Mutating a minibinder against a Brix domain protein

The target is a Brix domain-containing protein from an unclassified Methanobrevibacter, and the sequence used may be just one domain of it. The binding site consists mainly of strands and loops, with many lysines and arginines.

Target sequence: MLISTSRKPSQKTRKFCKNLAYATDSTSVNRGKMNMRELLLKTIEVDEYNLAVVNEIKGNPSRISFYSNKGELLLTILIGVTLAKEKSNIAPSKLKLVSEVKELDVLSEILDLDLVDKAEDNYILVSKSDDSVARIHFINKFGDKREFQINVKKILEVTND

Starting binder, 63 residues: MSEKFEKMTKKEKKEELEYLLEKYENYYIIYKYDKDHPNYKDIKKDLEEIKKEYEELLELYNQ

The two are predicted to dock like this:
Amino acid sequence: MLISTSRKPSQKTRKFCKNLAYATDSTSVNRGKMNMRELLLKTIEVDEYNLAVVNEIKGNPSRISFYSNKGELLLTILIGVTLAKEKSNIAPSKLKLVSEVKELDVLSEILDLDLVDKAEDNYILVSKSDDSVARIHFINKFGDKREFQINVKKILEVTND
Amino acid sequence: MSEKFEKMTKKEKKEELEYLLEKYENYYIIYKYDKDHPNYKDIKKDLEEIKKEYEELLELYNQ
Repeated sequence: MLISTSRKPSQKTRKFCKNLAYATDSTSVNRGKMNMRELLLKTIEVDEYNLAVVNEIKGNPSRISFYSNKGELLLTILIGVTLAKEKSNIAPSKLKLVSEVKELDVLSEILDLDLVDKAEDNYILVSKSDDSVARIHFINKFGDKREFQINVKKILEVTND
Repeated sequence: MSEKFEKMTKKEKKEELEYLLEKYENYYIIYKYDKDHPNYKDIKKDLEEIKKEYEELLELYNQ
């Protein structure tokens, strides 16, 4: 997946995109002056099927919209984030997705992950939450939960709204 | 009118107008759908300010 932002991103949003790229084995690119058409062309140029665009409010990452490289909107989520120190230590095994929230199962397709019922290590966990729609955790190759996490506050309809 | 906008080239003004429009749309989505956002109390004021900046810059761009 290619990851980018709205224009003029904060340092916090840039750090979030680096955290997300590392956690999902994805590539982050600076938005610069690119419009959406140029971002989609960039996604194709680097042989990625999908693009994530992160938007912020007052420097806080607040929304992720996921697109196919043809410009089809696949998913939009409103988020809160917990950032962490990133390590350049990538697990050798393919990432898996364990999901308790059916509406977010599409992340397995967006990120090209195996959707599984259970995993021990090197997976993304989408869990139900009492105070939000979901919480996304990232479990490393040792089975340890990373500090980097995403709180999903709302899932927006992919159709016009 | 803002002095920062007067110093911009016509190309820079066009790029800033596009940025302000995208920013407004993004803030509006959060205002509509995320009442629990930590900055929510300020979003309505922020929308008004973004719109005002957009209108000021558009006036300069059309001179």

All structures and outcomes here are computed, and none has been tested experimentally. Each variant mutates the incumbent, the best binder so far, and is compared with it.

1. What do Tyr19Glu and Asp34Trp do to the starting design? Prediction: binding is about the same, and neither is kept. In the binder's second helix, Glu19 packs on target Arg7 and Lys8 as tyrosine did, adding a salt bridge to Lys8. In the following loop, Trp34 trades a salt bridge to target Lys153 for packing on target Ser62, Leu78, Ile79 and Lys153. The mutations may offset each other, or both may matter little.

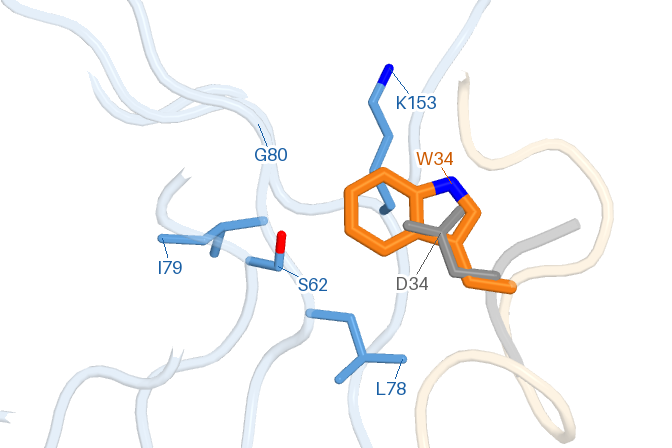
Asp34Trp near target Ser62, Leu78, Ile79 and Lys153, with the old side chain gray, the new one orange and target residues blue. These views use one predicted model apiece and draw its polar contacts as dashes; the text counts only contacts that most of the models share.

2. How does the binder fare with Glu22Asp and Ile29Arg, both in the second helix? Prediction: it is predicted to bind far worse. Glu22 grazes target Arg7 and Arg31, and Ile29 packs on target Arg63, but the variant cannot be placed reliably. Repulsion between two arginines is a plausible cause, though shortening residue 22 may contribute.

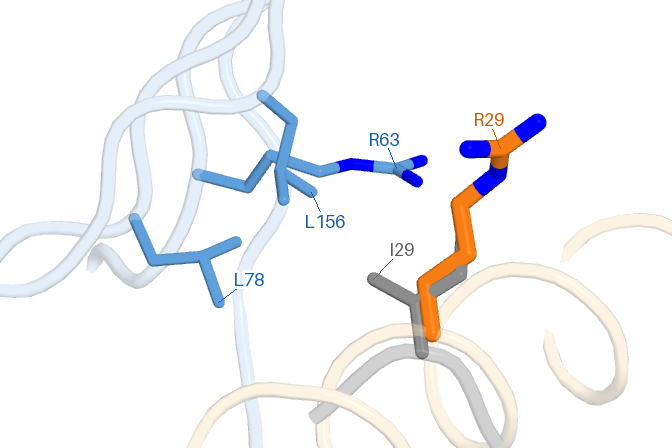
Ile29Arg with target Arg63, Leu78 and Leu156.

3. What follows from Glu15Gln and Lys32Asp, in the same helix? Prediction: a loss. Residue 15 gives up its salt bridge to target Lys33 and makes a backbone hydrogen bond to target Arg7. Residue 32 has no lasting target contact in either form, although aspartate generally suits helices poorly. Either mutation could be responsible.

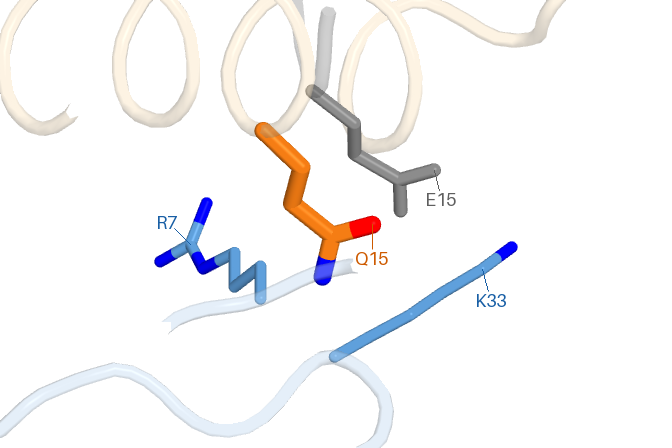
Glu15Gln with target Arg7 and Lys33.

4. What happens with the loop mutations Asp34Ile and Asp36Trp? Prediction: the variant is expected to bind worse. Ile34 replaces the salt bridge with packing on target Leu78 and Lys153, while Trp36 finds no steady partner. Binder His37 also loses target Ile57 and Ser62, suggesting that the loop shifts.

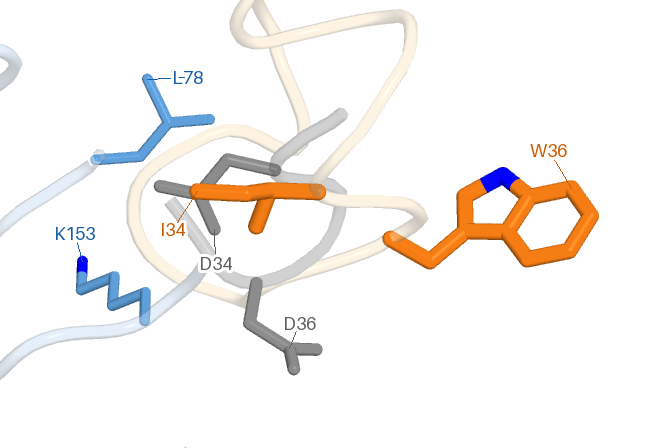
Asp34Ile and Asp36Trp with target Leu78 and Lys153.

5. What is the effect of Ile29Val and Tyr33Ala, late in the second helix? Prediction: binding weakens. Val29 still rests on target Arg63. Ala33 makes a backbone hydrogen bond to target Lys154 but lacks the ring that covered Lys154 and Leu156. That lost packing is the likelier cause.

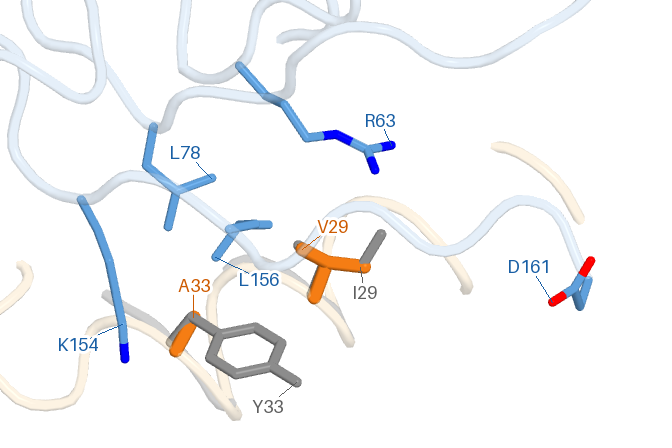
Tyr33Ala and Ile29Val with target Arg63, Leu78, Lys154 and Leu156.

6. How do Asp34Pro and Asn39Leu, both in the loop, compare? Prediction: they bring a predicted loss. Pro34 gives up the bridge to target Lys153 with nothing in return. Leu39 packs on target Asn60 but loses asparagine's hydrogen bond to it and its contact with target Lys58. Proline's rigidity may also reshape the loop, since binder His37 again lets go.

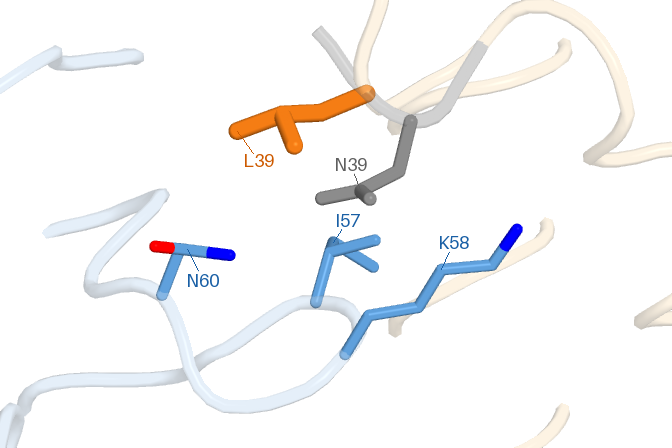
Asn39Leu with target Ile57, Lys58 and Asn60.

7. What comes of pairing Asn26His with Asp34Trp? Prediction: a gain, making this the incumbent. In the middle of the second helix, His26 retains asparagine's packing on target Asn55 and its hydrogen bonds to target Arg63 and the Glu56 backbone. It adds packing on target Ile57 and Arg63 and a hydrogen bond to target Ser62. Trp34 covers target Leu78, Ile79 and Lys153. Histidine's polar ring seems well suited to this mixed surface, but the pair shares the credit.

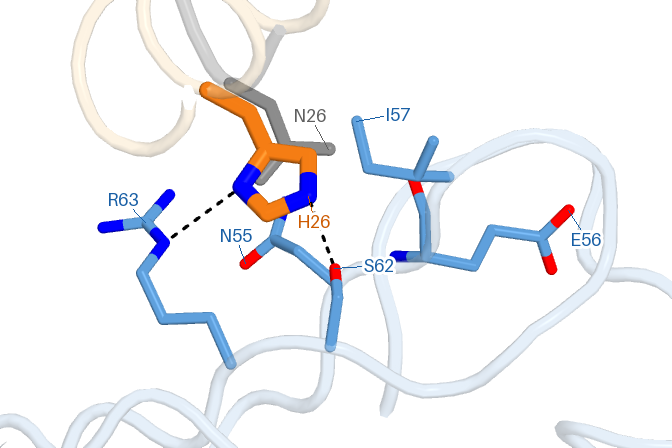
Asn26His with target Asn55, Glu56, Ile57, Ser62 and Arg63.

8. What does Glu15Gln do alone on this incumbent? Prediction: it is predicted to bind better and is carried forward. Gln15 keeps the backbone hydrogen bond to target Arg7 and the packing on target Lys33, but loses the salt bridge to Lys33. Binder Glu18 loses its bridge to target Arg7 too, so the contacts do not explain the gain. Variant 3's loss may reflect Lys32Asp or the earlier background.

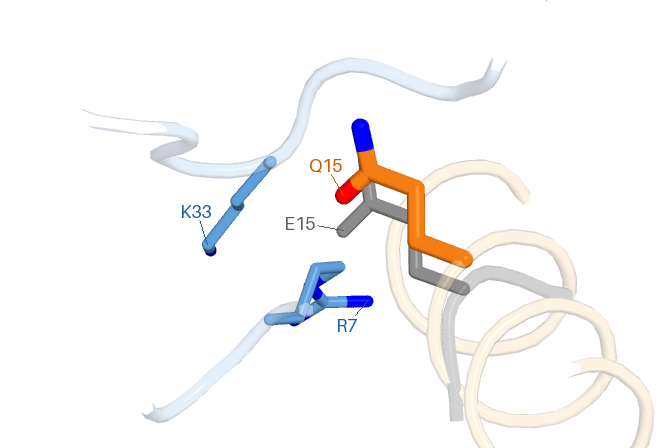
Glu15Gln with target Arg7 and Lys33.

9. Where do Gln15Asp and His26Tyr lead? Prediction: to a large loss, with no dependable model of the complex. Tyrosine may be too long for the space histidine occupies between target Asn55, Ile57 and Arg63. The shorter Asp15 might also lose its hold on target Lys33, and the two effects cannot be separated.

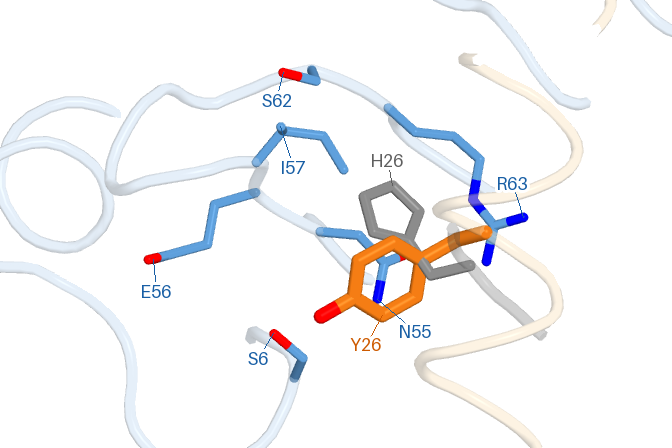
His26Tyr with target Asn55, Glu56, Ile57, Ser62 and Arg63.

10. What about Glu6Lys with the reversion His26Asn? Prediction: computed binding is much worse. Residue 6, in the first helix, stays clear of the target. Asn26 keeps two hydrogen bonds but loses the one to target Ser62 and the packing on target Ile57 and Arg63. This points to the histidine, though added positive charge could also hurt against a basic site.

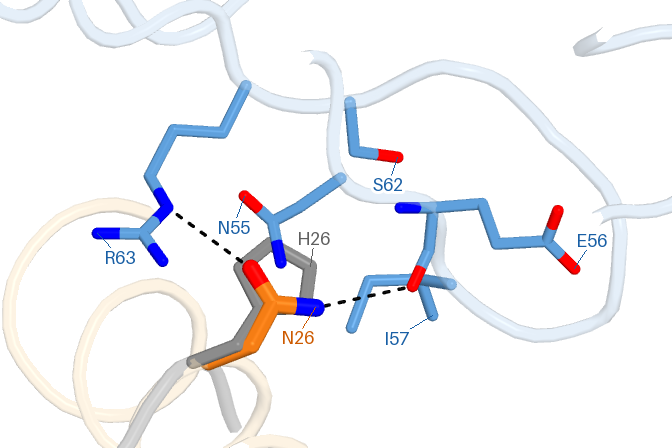
His26Asn with target Asn55, Glu56, Ile57, Ser62 and Arg63.

11. How do Tyr33Ile and Ile43Val perform? Prediction: the variant is expected to bind far worse. Ile33 still touches target Leu156 and adds Lys154, while Val43, in the third helix, still meets target Ile57. Binder Ile29 loses target Arg63. The contacts hardly account for so large a drop, but both smaller side chains may pack less snugly.

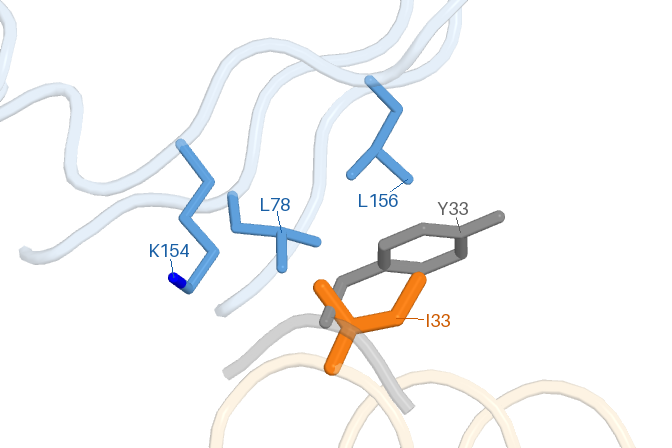
Tyr33Ile with target Leu78, Lys154 and Leu156.

12. What does His26Ala do by itself? Prediction: a large loss. Alanine only brushes target Asn55, Glu56, Ile57 and Arg63, and all of histidine's hydrogen bonds disappear. New contacts from binder Glu22 and Glu25 do not compensate. This single mutation shows how heavily the modelled interface depends on His26.

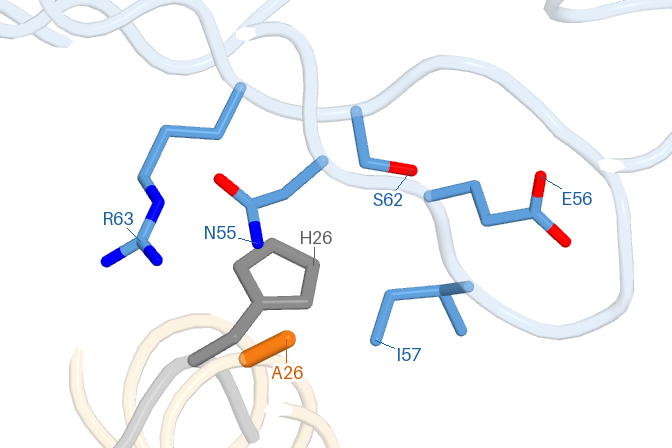
His26Ala with target Asn55, Glu56, Ile57, Ser62 and Arg63.

13. What results from Ile29Leu and Tyr33Asp? Prediction: binding falls sharply. Leu29 keeps target Arg63 and reaches target Leu156, while Asp33 forms a salt bridge to target Lys154. Despite these additions, a small charged group is probably a poor substitute for a ring against Leu156. The leucine's share is unknown.

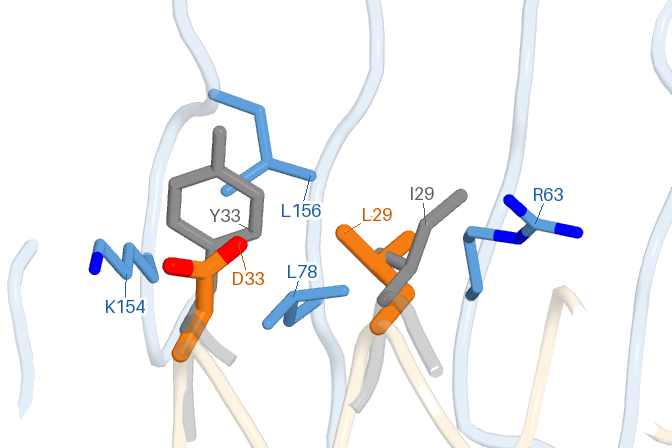
Tyr33Asp and Ile29Leu with target Arg63, Leu78, Lys154 and Leu156.

14. What does Ile29Val do alone? Prediction: essentially no change, so Ile29 stays. Valine still packs on target Arg63, which loses its hydrogen bond from binder His26 and gains a salt bridge from binder Glu25. This tolerance suggests that Tyr33Ala drove the loss in variant 5, albeit on another background.

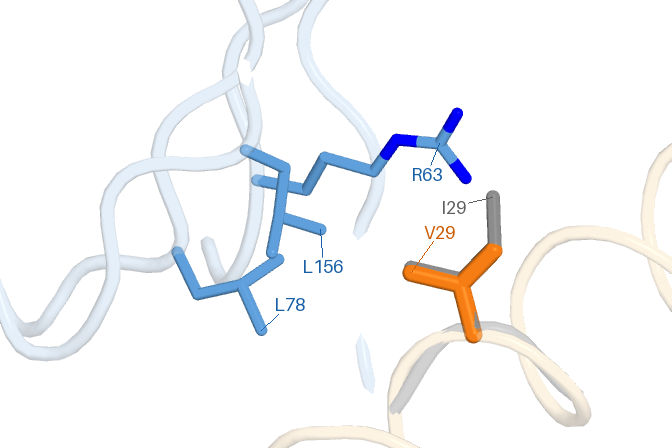
Ile29Val with target Arg63, Leu78 and Leu156.

15. How does the second helix take Tyr27Trp and Tyr33Asn? Prediction: the binder is predicted to bind much worse. Trp27 packs on target Ile57 as tyrosine did. Asn33 touches target Leu156 and hydrogen-bonds to target Lys154. Every variant replacing Tyr33 has lost ground, which suggests its broad ring matters, though each carries a second mutation.

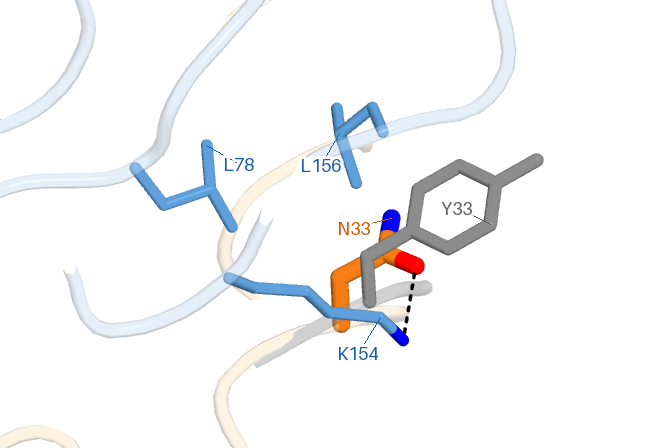
Tyr33Asn with target Leu78, Lys154 and Leu156.

16. What is the outcome of Tyr31Ile and Asn39Asp? Prediction: a gain, and both join the incumbent. Residue 31, in the second helix, has no stable target contact before or after. In the loop, Asn39 has none by now, and Asp39 only skims target Lys58. Charge attraction or a change in the binder's own packing might help, but the contacts settle little.

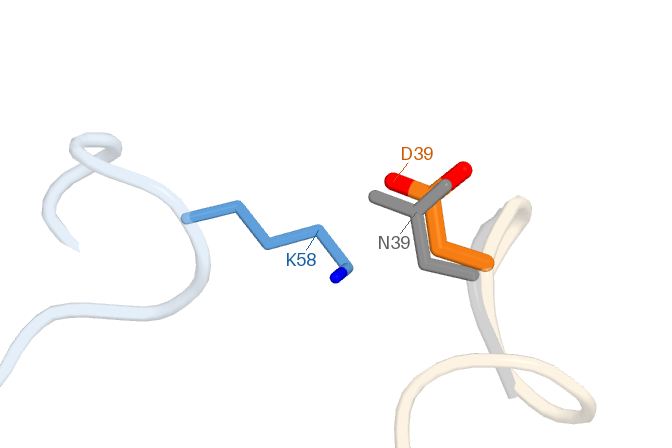
Asn39Asp with target Lys58.

17. What happens with Glu16Lys and Tyr27Met? Prediction: the variant is expected to bind worse and is set aside. Lys16 puts a like charge beside target Lys8, where glutamate made a salt bridge. Met27 scarcely reaches target Ile57, on which tyrosine packed. Both are plausible causes.

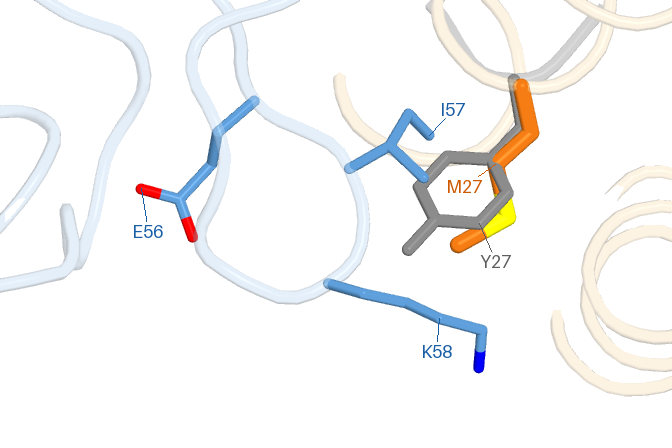
Tyr27Met with target Glu56, Ile57 and Lys58.

The best design overall is variant 16, carrying Glu15Gln, Asn26His, Tyr31Ile, Asp34Trp and Asn39Asp. It is predicted to bind far better than the start, with a confidently modelled interface.

Final binder: MSEKFEKMTKKEKKQELEYLLEKYEHYYIIIKYWKDHPDYKDIKKDLEEIKKEYEELLELYNQ

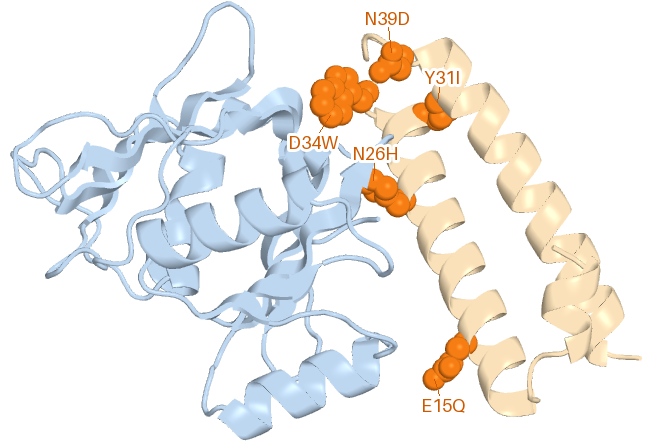
The final complex, with the target pale blue, the binder pale orange and side chains that differ from the start as orange spheres.

The predictions favor a binder whose second helix carries most of the interface, centered on His26, a compact ring that both packs and hydrogen-bonds among target Asn55, Glu56, Ile57, Ser62 and Arg63. Around it they favor aromatic and nonpolar side chains: binder Tyr27, Ile30 and Ile43 on target Ile57, Tyr33 on target Leu156, Trp34 over target Leu78 and Ile79, and isoleucine or valine at 29 on target Arg63.

At the edges, the favored design places binder Glu16, Glu22 and Asp46 opposite target Lys8, Arg31 and Lys58, with Tyr19 on target Arg7 and Lys8 and a neutral glutamine at 15. The clearest thing to avoid is replacing His26. Paired mutations also argue against shrinking Tyr33, putting positive charges at 16 or 29, and assuming that a salt bridge can make up for lost packing.